# Mutations in an antibody Fv against a Cro/CI family regulator

The target is a Cro/CI family transcriptional regulator from Pseudomonadota.

Target sequence: MEELKHFLNSLSLKEQRDFAERCGTTLGYLRKSISKKSILGAEICVAIERESKGEVTRKHLVPHWEFRWPELIE

Starting Fv, with heavy (HC) and light (LC) chains each numbered sequentially: VH: QVQLVQSGAEVKKPGSSVKVSCKASGYNFDDGNISWVRQAPGQGLEWIGGIELDDDYTNYNAKFQGRVTITVDKSTTTAYMELSSLRSEDTAVYFCARKDFLGGHLYILVWGQGTTVTVSS VL: DIQMTQSPSSLSASVGDRVTITCKASQSIYNQLAWYQQKPGKAPKFLIYAASNRASGVPDRFSGSGSGTDFTLTISSLQPEDFATYFCQQNYIRPLTFGQGTKLEIK

A model of the two together, with the target as the first chain:
Amino acid sequence: MEELKHFLNSLSLKEQRDFAERCGTTLGYLRKSISKKSILGAEICVAIERESKGEVTRKHLVPHWEFRWPELIE
Amino acid sequence: QVQLVQSGAEVKKPGSSVKVSCKASGYNFDDGNISWVRQAPGQGLEWIGGIELDDDYTNYNAKFQGRVTITVDKSTTTAYMELSSLRSEDTAVYFCARKDFLGGHLYILVWGQGTTVTVSS
Amino acid sequence: DIQMTQSPSSLSASVGDRVTITCKASQSIYNQLAWYQQKPGKAPKFLIYAASNRASGVPDRFSGSGSGTDFTLTISSLQPEDFATYFCQQNYIRPLTFGQGTKLEIK
Repeated sequence: MEELKHFLNSLSLKEQRDFAERCGTTLGYLRKSISKKSILGAEICVAIERESKGEVTRKHLVPHWEFRWPELIE
Repeated sequence: QVQLVQSGAEVKKPGSSVKVSCKASGYNFDDGNISWVRQAPGQGLEWIGGIELDDDYTNYNAKFQGRVTITVDKSTTTAYMELSSLRSEDTAVYFCARKDFLGGHLYILVWGQGTTVTVSS
Repeated sequence: DIQMTQSPSSLSASVGDRVTITCKASQSIYNQLAWYQQKPGKAPKFLIYAASNRASGVPDRFSGSGSGTDFTLTISSLQPEDFATYFCQQNYIRPLTFGQGTKLEIK
């Protein structure tokens, strides 16, 4: 979640809103999730990784990502 | 029960404006998104724009930029869409809609009943 | 803008038939596609999200598939209440865009 926060803060406000839209969500939802340290759903995590071009990964977003995506274990 | 109830049909002359209301019931108006979509007679659906309820951020389809204003009154849980400089091709049914999360993404899930706007000389 | 093109524009079918409606995006929208049903004089009704998931209360005869640019809605055994117009909608990039619709009529 800190990685997502840093990524968003590196963008202009317009870019932040465009990013959230491409993830199928709103900037308000993302900021609230960061503040509350909420666990995001699987689809939005995949979308964030895709739309950040890998700068924010599913592993960054979910503390026990191995349960959700066991195929990512090396 | 979540509902969106829109204002009644309007007949307008070219060059005038119309303001359509959309009252929500059973909704939390603290966050979420209200969107507006229109459908010309016998035609498909066209997205006009929307408003994010938490910070009043508006976003419009470029086709309508400069002619449309979307607002909310949170005290009455009512959204508004005003379209100015009306033309005959603006004749359509205008829907308000609310987006909600499914599968981690927002989709238009709840629609108002629609408001018919007729623009004629 | 992402154009959504549906096929066919209309079709006639009988109760009990299996029908397939297709939707093509002008660029990849991944799985960010929804399907709606609209009856005359009514607002659209939400059917399918994320290309393949049925919305709550939608009968099992409705199914969606596809990803990227090519998507389908299938109705496995038509019922009298299924005669309507169907729209796909992409939720990936503004402006949000809809297919032109497919009118499903009684034969």

All complex structures and effects on binding described here are computed rather than measured.

## HC H105M

With HC H105M, in CDR-H3, predicted affinity rises sharply. The histidine hydrogen-bonds to the backbone of target C23 and lies against target G24 and E43. Methionine keeps the packing but gives up the hydrogen bond, and nearby HC F101 loses its contact with target T25.

The contacts alone do not explain the gain. A flexible, nonpolar side chain may simply fit this spot, where a target loop meets a helix, better than a polar ring. This mutant becomes the baseline, the design on which further mutations are made and judged.

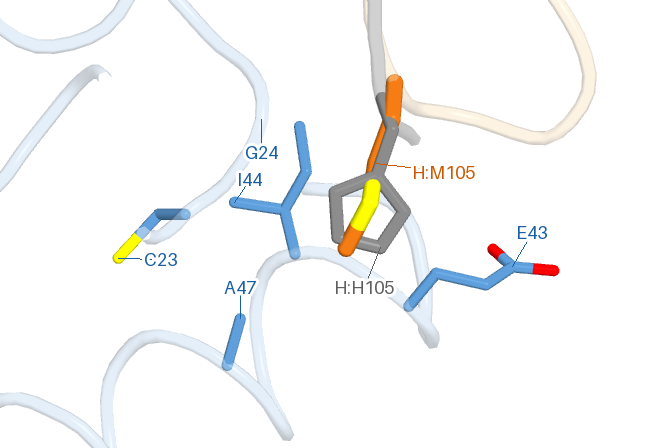
HC H105M near target C23, G24 and E43, with the old side chain in gray, the new one in orange and target residues in blue. The close-ups each come from a single predicted structure, whose polar contacts are dashed; some don't hold up in repeat predictions, and the text doesn't count them.

## LC R94G

The CDR-L3 mutant LC R94G ranks worse than the baseline. The arginine rests against target E21 and forms a salt bridge with it, whereas glycine offers that residue only a backbone hydrogen bond. This is probably a poor replacement for a positive charge facing an acidic stretch of helix. LC R94 is kept.

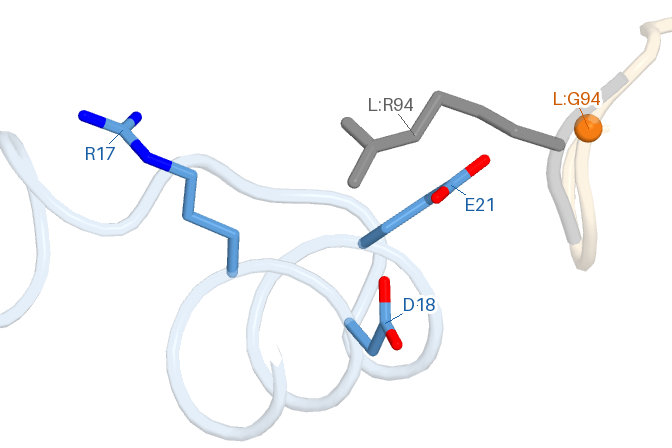
LC R94G with target R17, D18 and E21.

## LC Y92Q

With LC Y92Q, also in CDR-L3, computed binding goes down steeply. The tyrosine packs against target R22 and E51 and hydrogen-bonds to the latter. Glutamine trades these contacts for a hydrogen bond to the backbone of target R22. Elsewhere, LC N31 gains a hydrogen bond to target E43, while LC Q32 loses its bond to target R50.

The new polar contacts apparently cannot replace a ring that spans two target helices. The mutation is dropped.

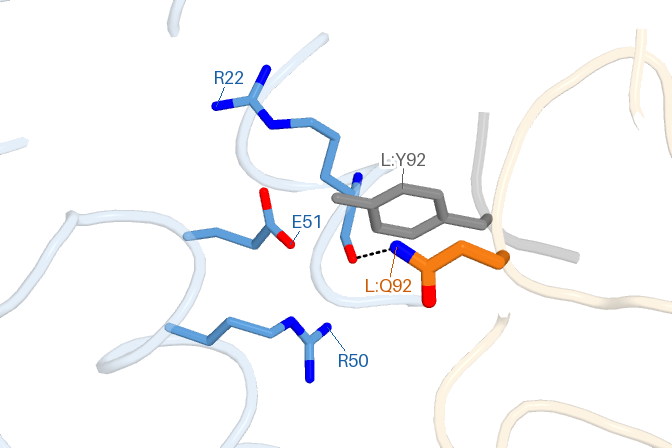
LC Y92Q beside target R22, R50 and E51.

## LC Y92W

LC Y92W is predicted to be very harmful. The mutant cannot be placed reliably on the target, so it is unknown what replaces the tyrosine's contacts with target R22 and E51. Tryptophan is bulkier and lacks the hydroxyl. Taken with the glutamine result, this suggests that the site needs tyrosine's particular combination of ring size and hydrogen bonding. The baseline is unchanged.

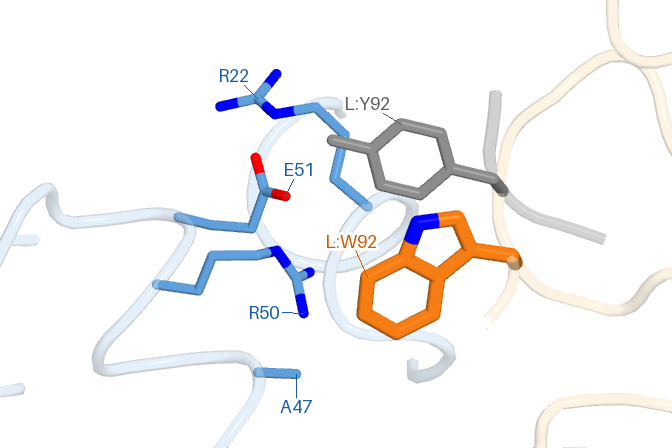
LC Y92W with target R22, A47, R50 and E51.

## HC K99R

HC K99R, in CDR-H3, is predicted to be harmless, ranking about level with the baseline. Lysine and arginine each form a salt bridge with target E21, and in the mutant HC F101 regains contact with target T25. The positive charge seems to matter more than the group that carries it. With no clear gain, the lysine stays.

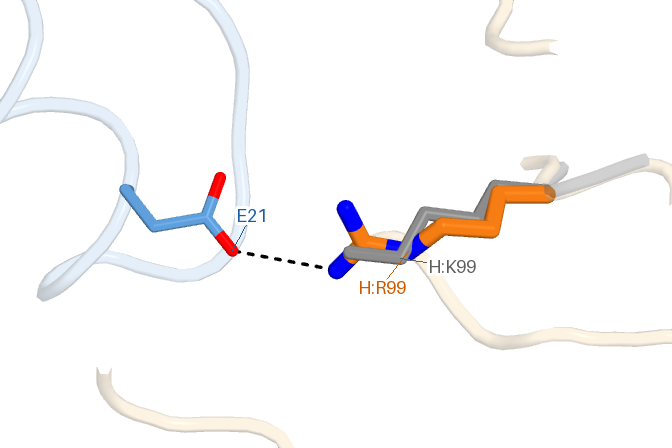
HC K99R next to target E21.

## LC R94F

LC R94F makes the modelled interaction much weaker. Phenylalanine cannot form the arginine's salt bridge with target E21, and no dependable model of the complex emerges. A rigid, nonpolar ring is probably even less suited to this charged surface than glycine, since it adds bulk as well as removing the charge. The baseline retains arginine.

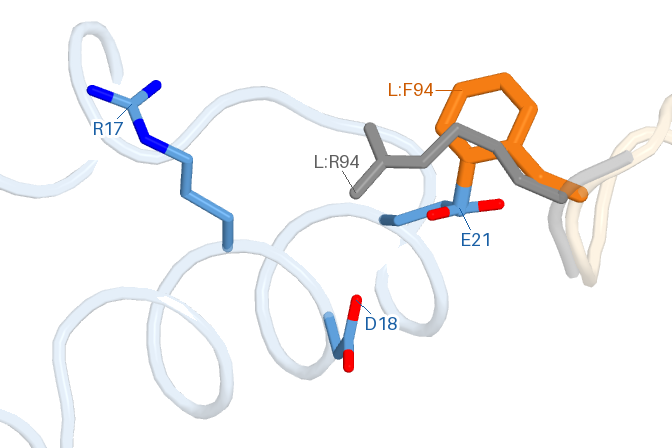
LC R94F alongside target R17, D18 and E21.

## HC M105G

In the HC M105G mutant, predicted affinity falls sharply. The mutation removes the side chain that lies against target G24 and E43, and the binding arrangement becomes uncertain. Glycine may leave a gap and also loosen CDR-H3. The earlier benefit of methionine therefore seems to come from what it supplies, beyond the mere removal of histidine. HC M105 remains.

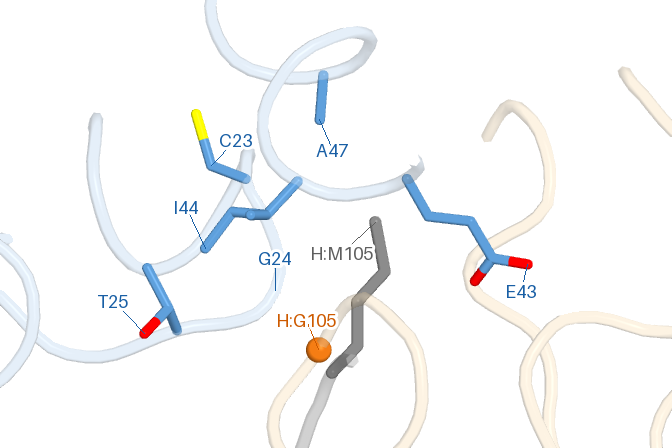
HC M105G with target C23, G24, T25, E43, I44 and A47.

## HC K99N and LC I93Q

The double mutant HC K99N with LC I93Q ranks worse. In CDR-H3, the lysine's salt bridge to target E21 disappears, and asparagine makes no lasting contact. In CDR-L3, isoleucine packs against target R22, whereas glutamine only grazes target E21. LC Q32 gains a hydrogen bond to the backbone of target R22.

The lost charge pair, the lost packing or both could be responsible. Neither mutation is carried forward.

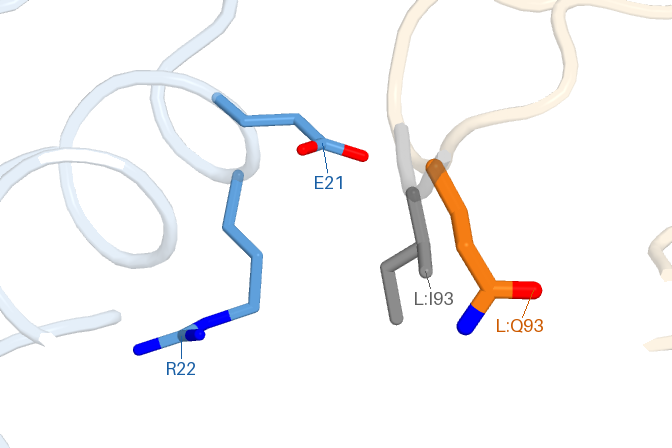
LC I93Q near target E21 and R22.

## HC E52W and LC R94Y

Together, HC E52W and LC R94Y send computed binding far down. In the baseline, HC E52 of CDR-H2 forms a salt bridge with target R17 and touches target T26, although it also sits near the like charge of target E21. LC R94 pairs with that same glutamate.

With aromatic rings replacing both charges, the prediction gives no trustworthy placement. Losing the salt bridges is a plausible cause, but the other LC R94 mutations are unfavorable on their own, so the effect of HC E52W remains unresolved. Both mutations are discarded.

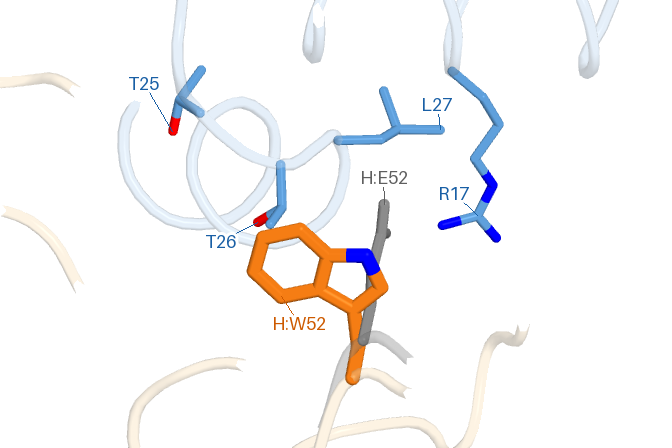
HC E52W, with the mutant laid onto the baseline pose, near target R17, T25, T26 and L27.

## HC G103Y

HC G103Y leaves predicted affinity about where it is. This CDR-H3 glycine only brushes target E43, and tyrosine makes similarly faint contact with target G41 and I44. LC Q32 picks up a hydrogen bond to the backbone of target R22. The position appears to lie at the rim of the interface, where a large ring has room but adds little. The baseline keeps glycine.

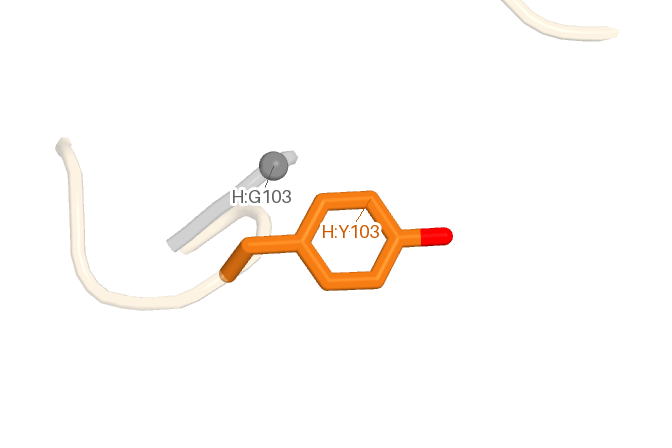
HC G103Y, with the baseline binder laid onto the mutant's pose and no target residue close enough to draw.

## HC L102I

HC L102I, in CDR-H3, is predicted to be helpful. Neither leucine nor isoleucine makes a consistent contact with the target, so the residue's own contacts do not explain the result. Elsewhere, HC F101 regains its packing against target T25, HC M105 reaches target C23, and LC Q32 hydrogen-bonds to the backbone of target R22.

The β-branched isoleucine may favor a loop shape that seats its neighbors better. This mutant becomes the baseline.

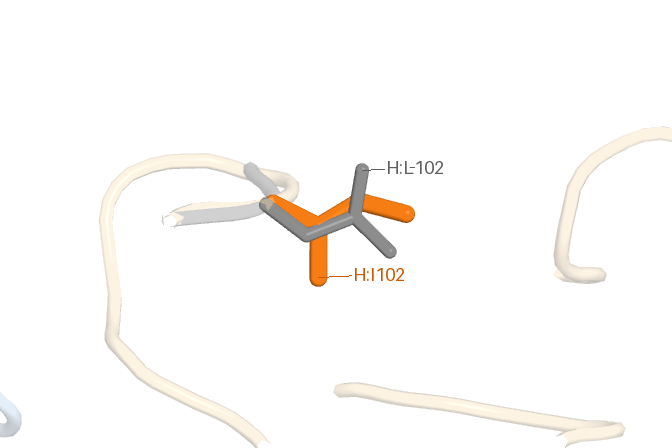
HC L102I, with no target residue near enough to be shown.

## HC K99G and LC R94F

Combining HC K99G with LC R94F makes the modelled interaction far weaker. In the current baseline, both original residues form salt bridges with target E21, and LC R94 also pairs with target D18. The mutant lacks both positive charges, and its position on the target is unresolved.

LC R94F alone carries a large penalty on the previous baseline, so the share due to HC K99G cannot be judged. The pair is not adopted.

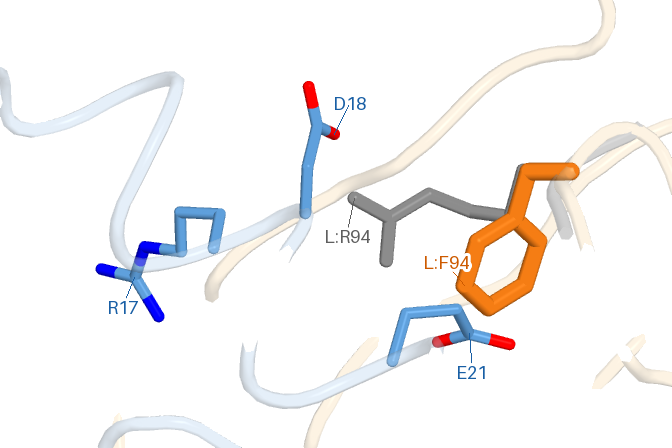
LC R94F, with the mutant laid onto the baseline pose, beside target R17, D18 and E21.

## HC D55Q

With HC D55Q, in CDR-H2, predicted affinity falls. The aspartate forms a salt bridge with target R17, while the neutral glutamine lies against target G28 instead. The salt bridges from HC E52 to target R17 and from HC K99 to target E21 also vanish, as does the unfavorable closeness of HC E52 to target E21.

CDR-H3 gains contacts: HC F101 with target T26, HC M105 with target I44, and a hydrogen bond from the HC G104 backbone to target T25. These apparently do not make up for the disrupted charge network, and HC D55 is retained.

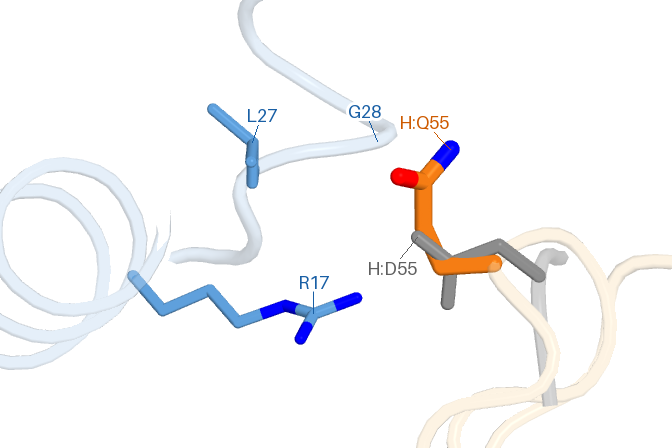
HC D55Q with target R17, L27 and G28.

## LC Q32D

The CDR-L1 mutant LC Q32D ranks far worse. Glutamine hydrogen-bonds to target R50 and to the backbone of target R22. Aspartate holds no stable contact, and HC M105 also loses its contact with target C23.

Although an acid near target R50 might look attractive, no salt bridge forms. Aspartate is probably too short, and its side chain cannot donate a hydrogen bond to a backbone carbonyl. The baseline stands.

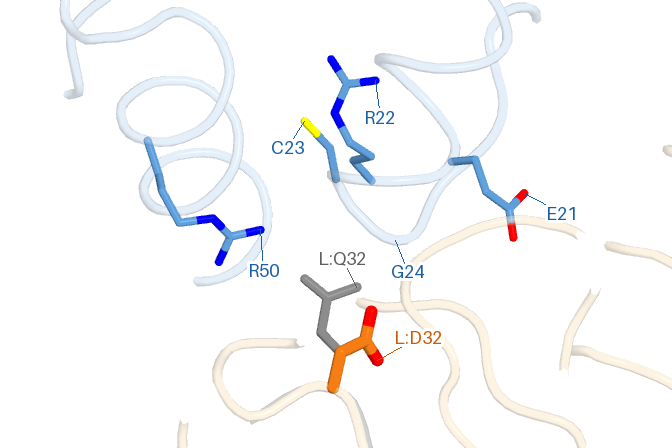
LC Q32D near target E21, R22, C23, G24 and R50.

## HC F101W and HC L109D

When HC F101W and HC L109D are made together in CDR-H3, computed binding goes up. Tryptophan keeps the phenylalanine's packing against target T25 and Y29 and extends it to target I44. At HC position 109, neither leucine nor aspartate engages the target consistently.

Wider nonpolar coverage by the indole ring is a plausible explanation, but neither mutation is tested alone, and HC L109D could act indirectly on the loop. Both are carried forward.

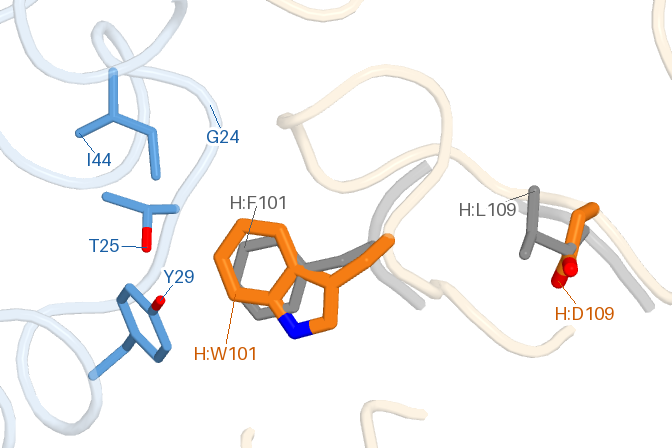
HC F101W and HC L109D, shown with target G24, T25, Y29 and I44.

## The resulting design

The best design of the series carries HC F101W, L102I, H105M and L109D, with the light chain unchanged. It ranks far better than the starting Fv, and its interface is predicted with confidence.

Final sequence: VH: QVQLVQSGAEVKKPGSSVKVSCKASGYNFDDGNISWVRQAPGQGLEWIGGIELDDDYTNYNAKFQGRVTITVDKSTTTAYMELSSLRSEDTAVYFCARKDWIGGMLYIDVWGQGTTVTVSS VL: DIQMTQSPSSLSASVGDRVTITCKASQSIYNQLAWYQQKPGKAPKFLIYAASNRASGVPDRFSGSGSGTDFTLTISSLQPEDFATYFCQQNYIRPLTFGQGTKLEIK

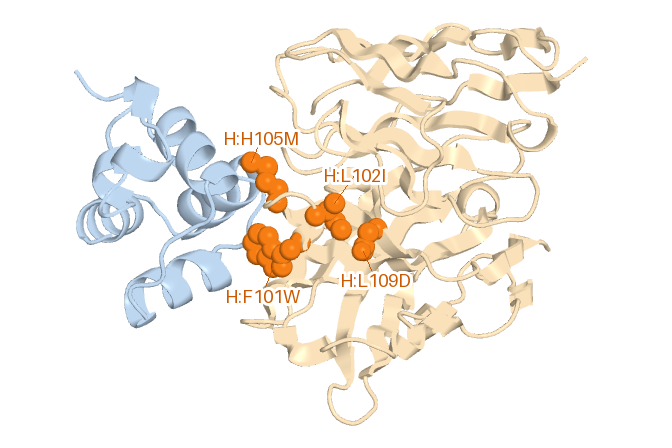
The whole final complex, with the target in pale blue, the binder in pale orange and the side chains that differ from the start as orange spheres.

## What this target wants from a binder

The predictions favor matched charges along the target helix bearing R17, D18 and E21. Acidic HC E52 and D55 pair with target R17, while LC R94 pairs with target D18 and E21. HC position 99 also meets target E21, and lysine or arginine serves about equally there.

Around the target's G24 and T25 loop and the adjoining helices, they favor substantial nonpolar side chains in CDR-H3. These are methionine at HC 105 and an aromatic ring at HC 101, where tryptophan is supported only in combination with HC L109D. Isoleucine is preferred to leucine at HC 102, probably for loop shape, and added bulk at HC 103 brings no clear benefit. HC L106, never mutated here, makes a backbone-to-backbone hydrogen bond with target G24.

At target R22, R50 and E51, the preferred partners are tyrosine at LC 92, for packing and hydrogen bonding, and glutamine at LC 32, probably for its longer, neutral amide. LC I93 adds packing against target R22.

The predictions disfavor removing the charge at LC 94 or HC 55, and especially placing an aromatic ring at LC 94. They also argue against glycine at HC 105, aspartate at LC 32, and glutamine or tryptophan at LC 92.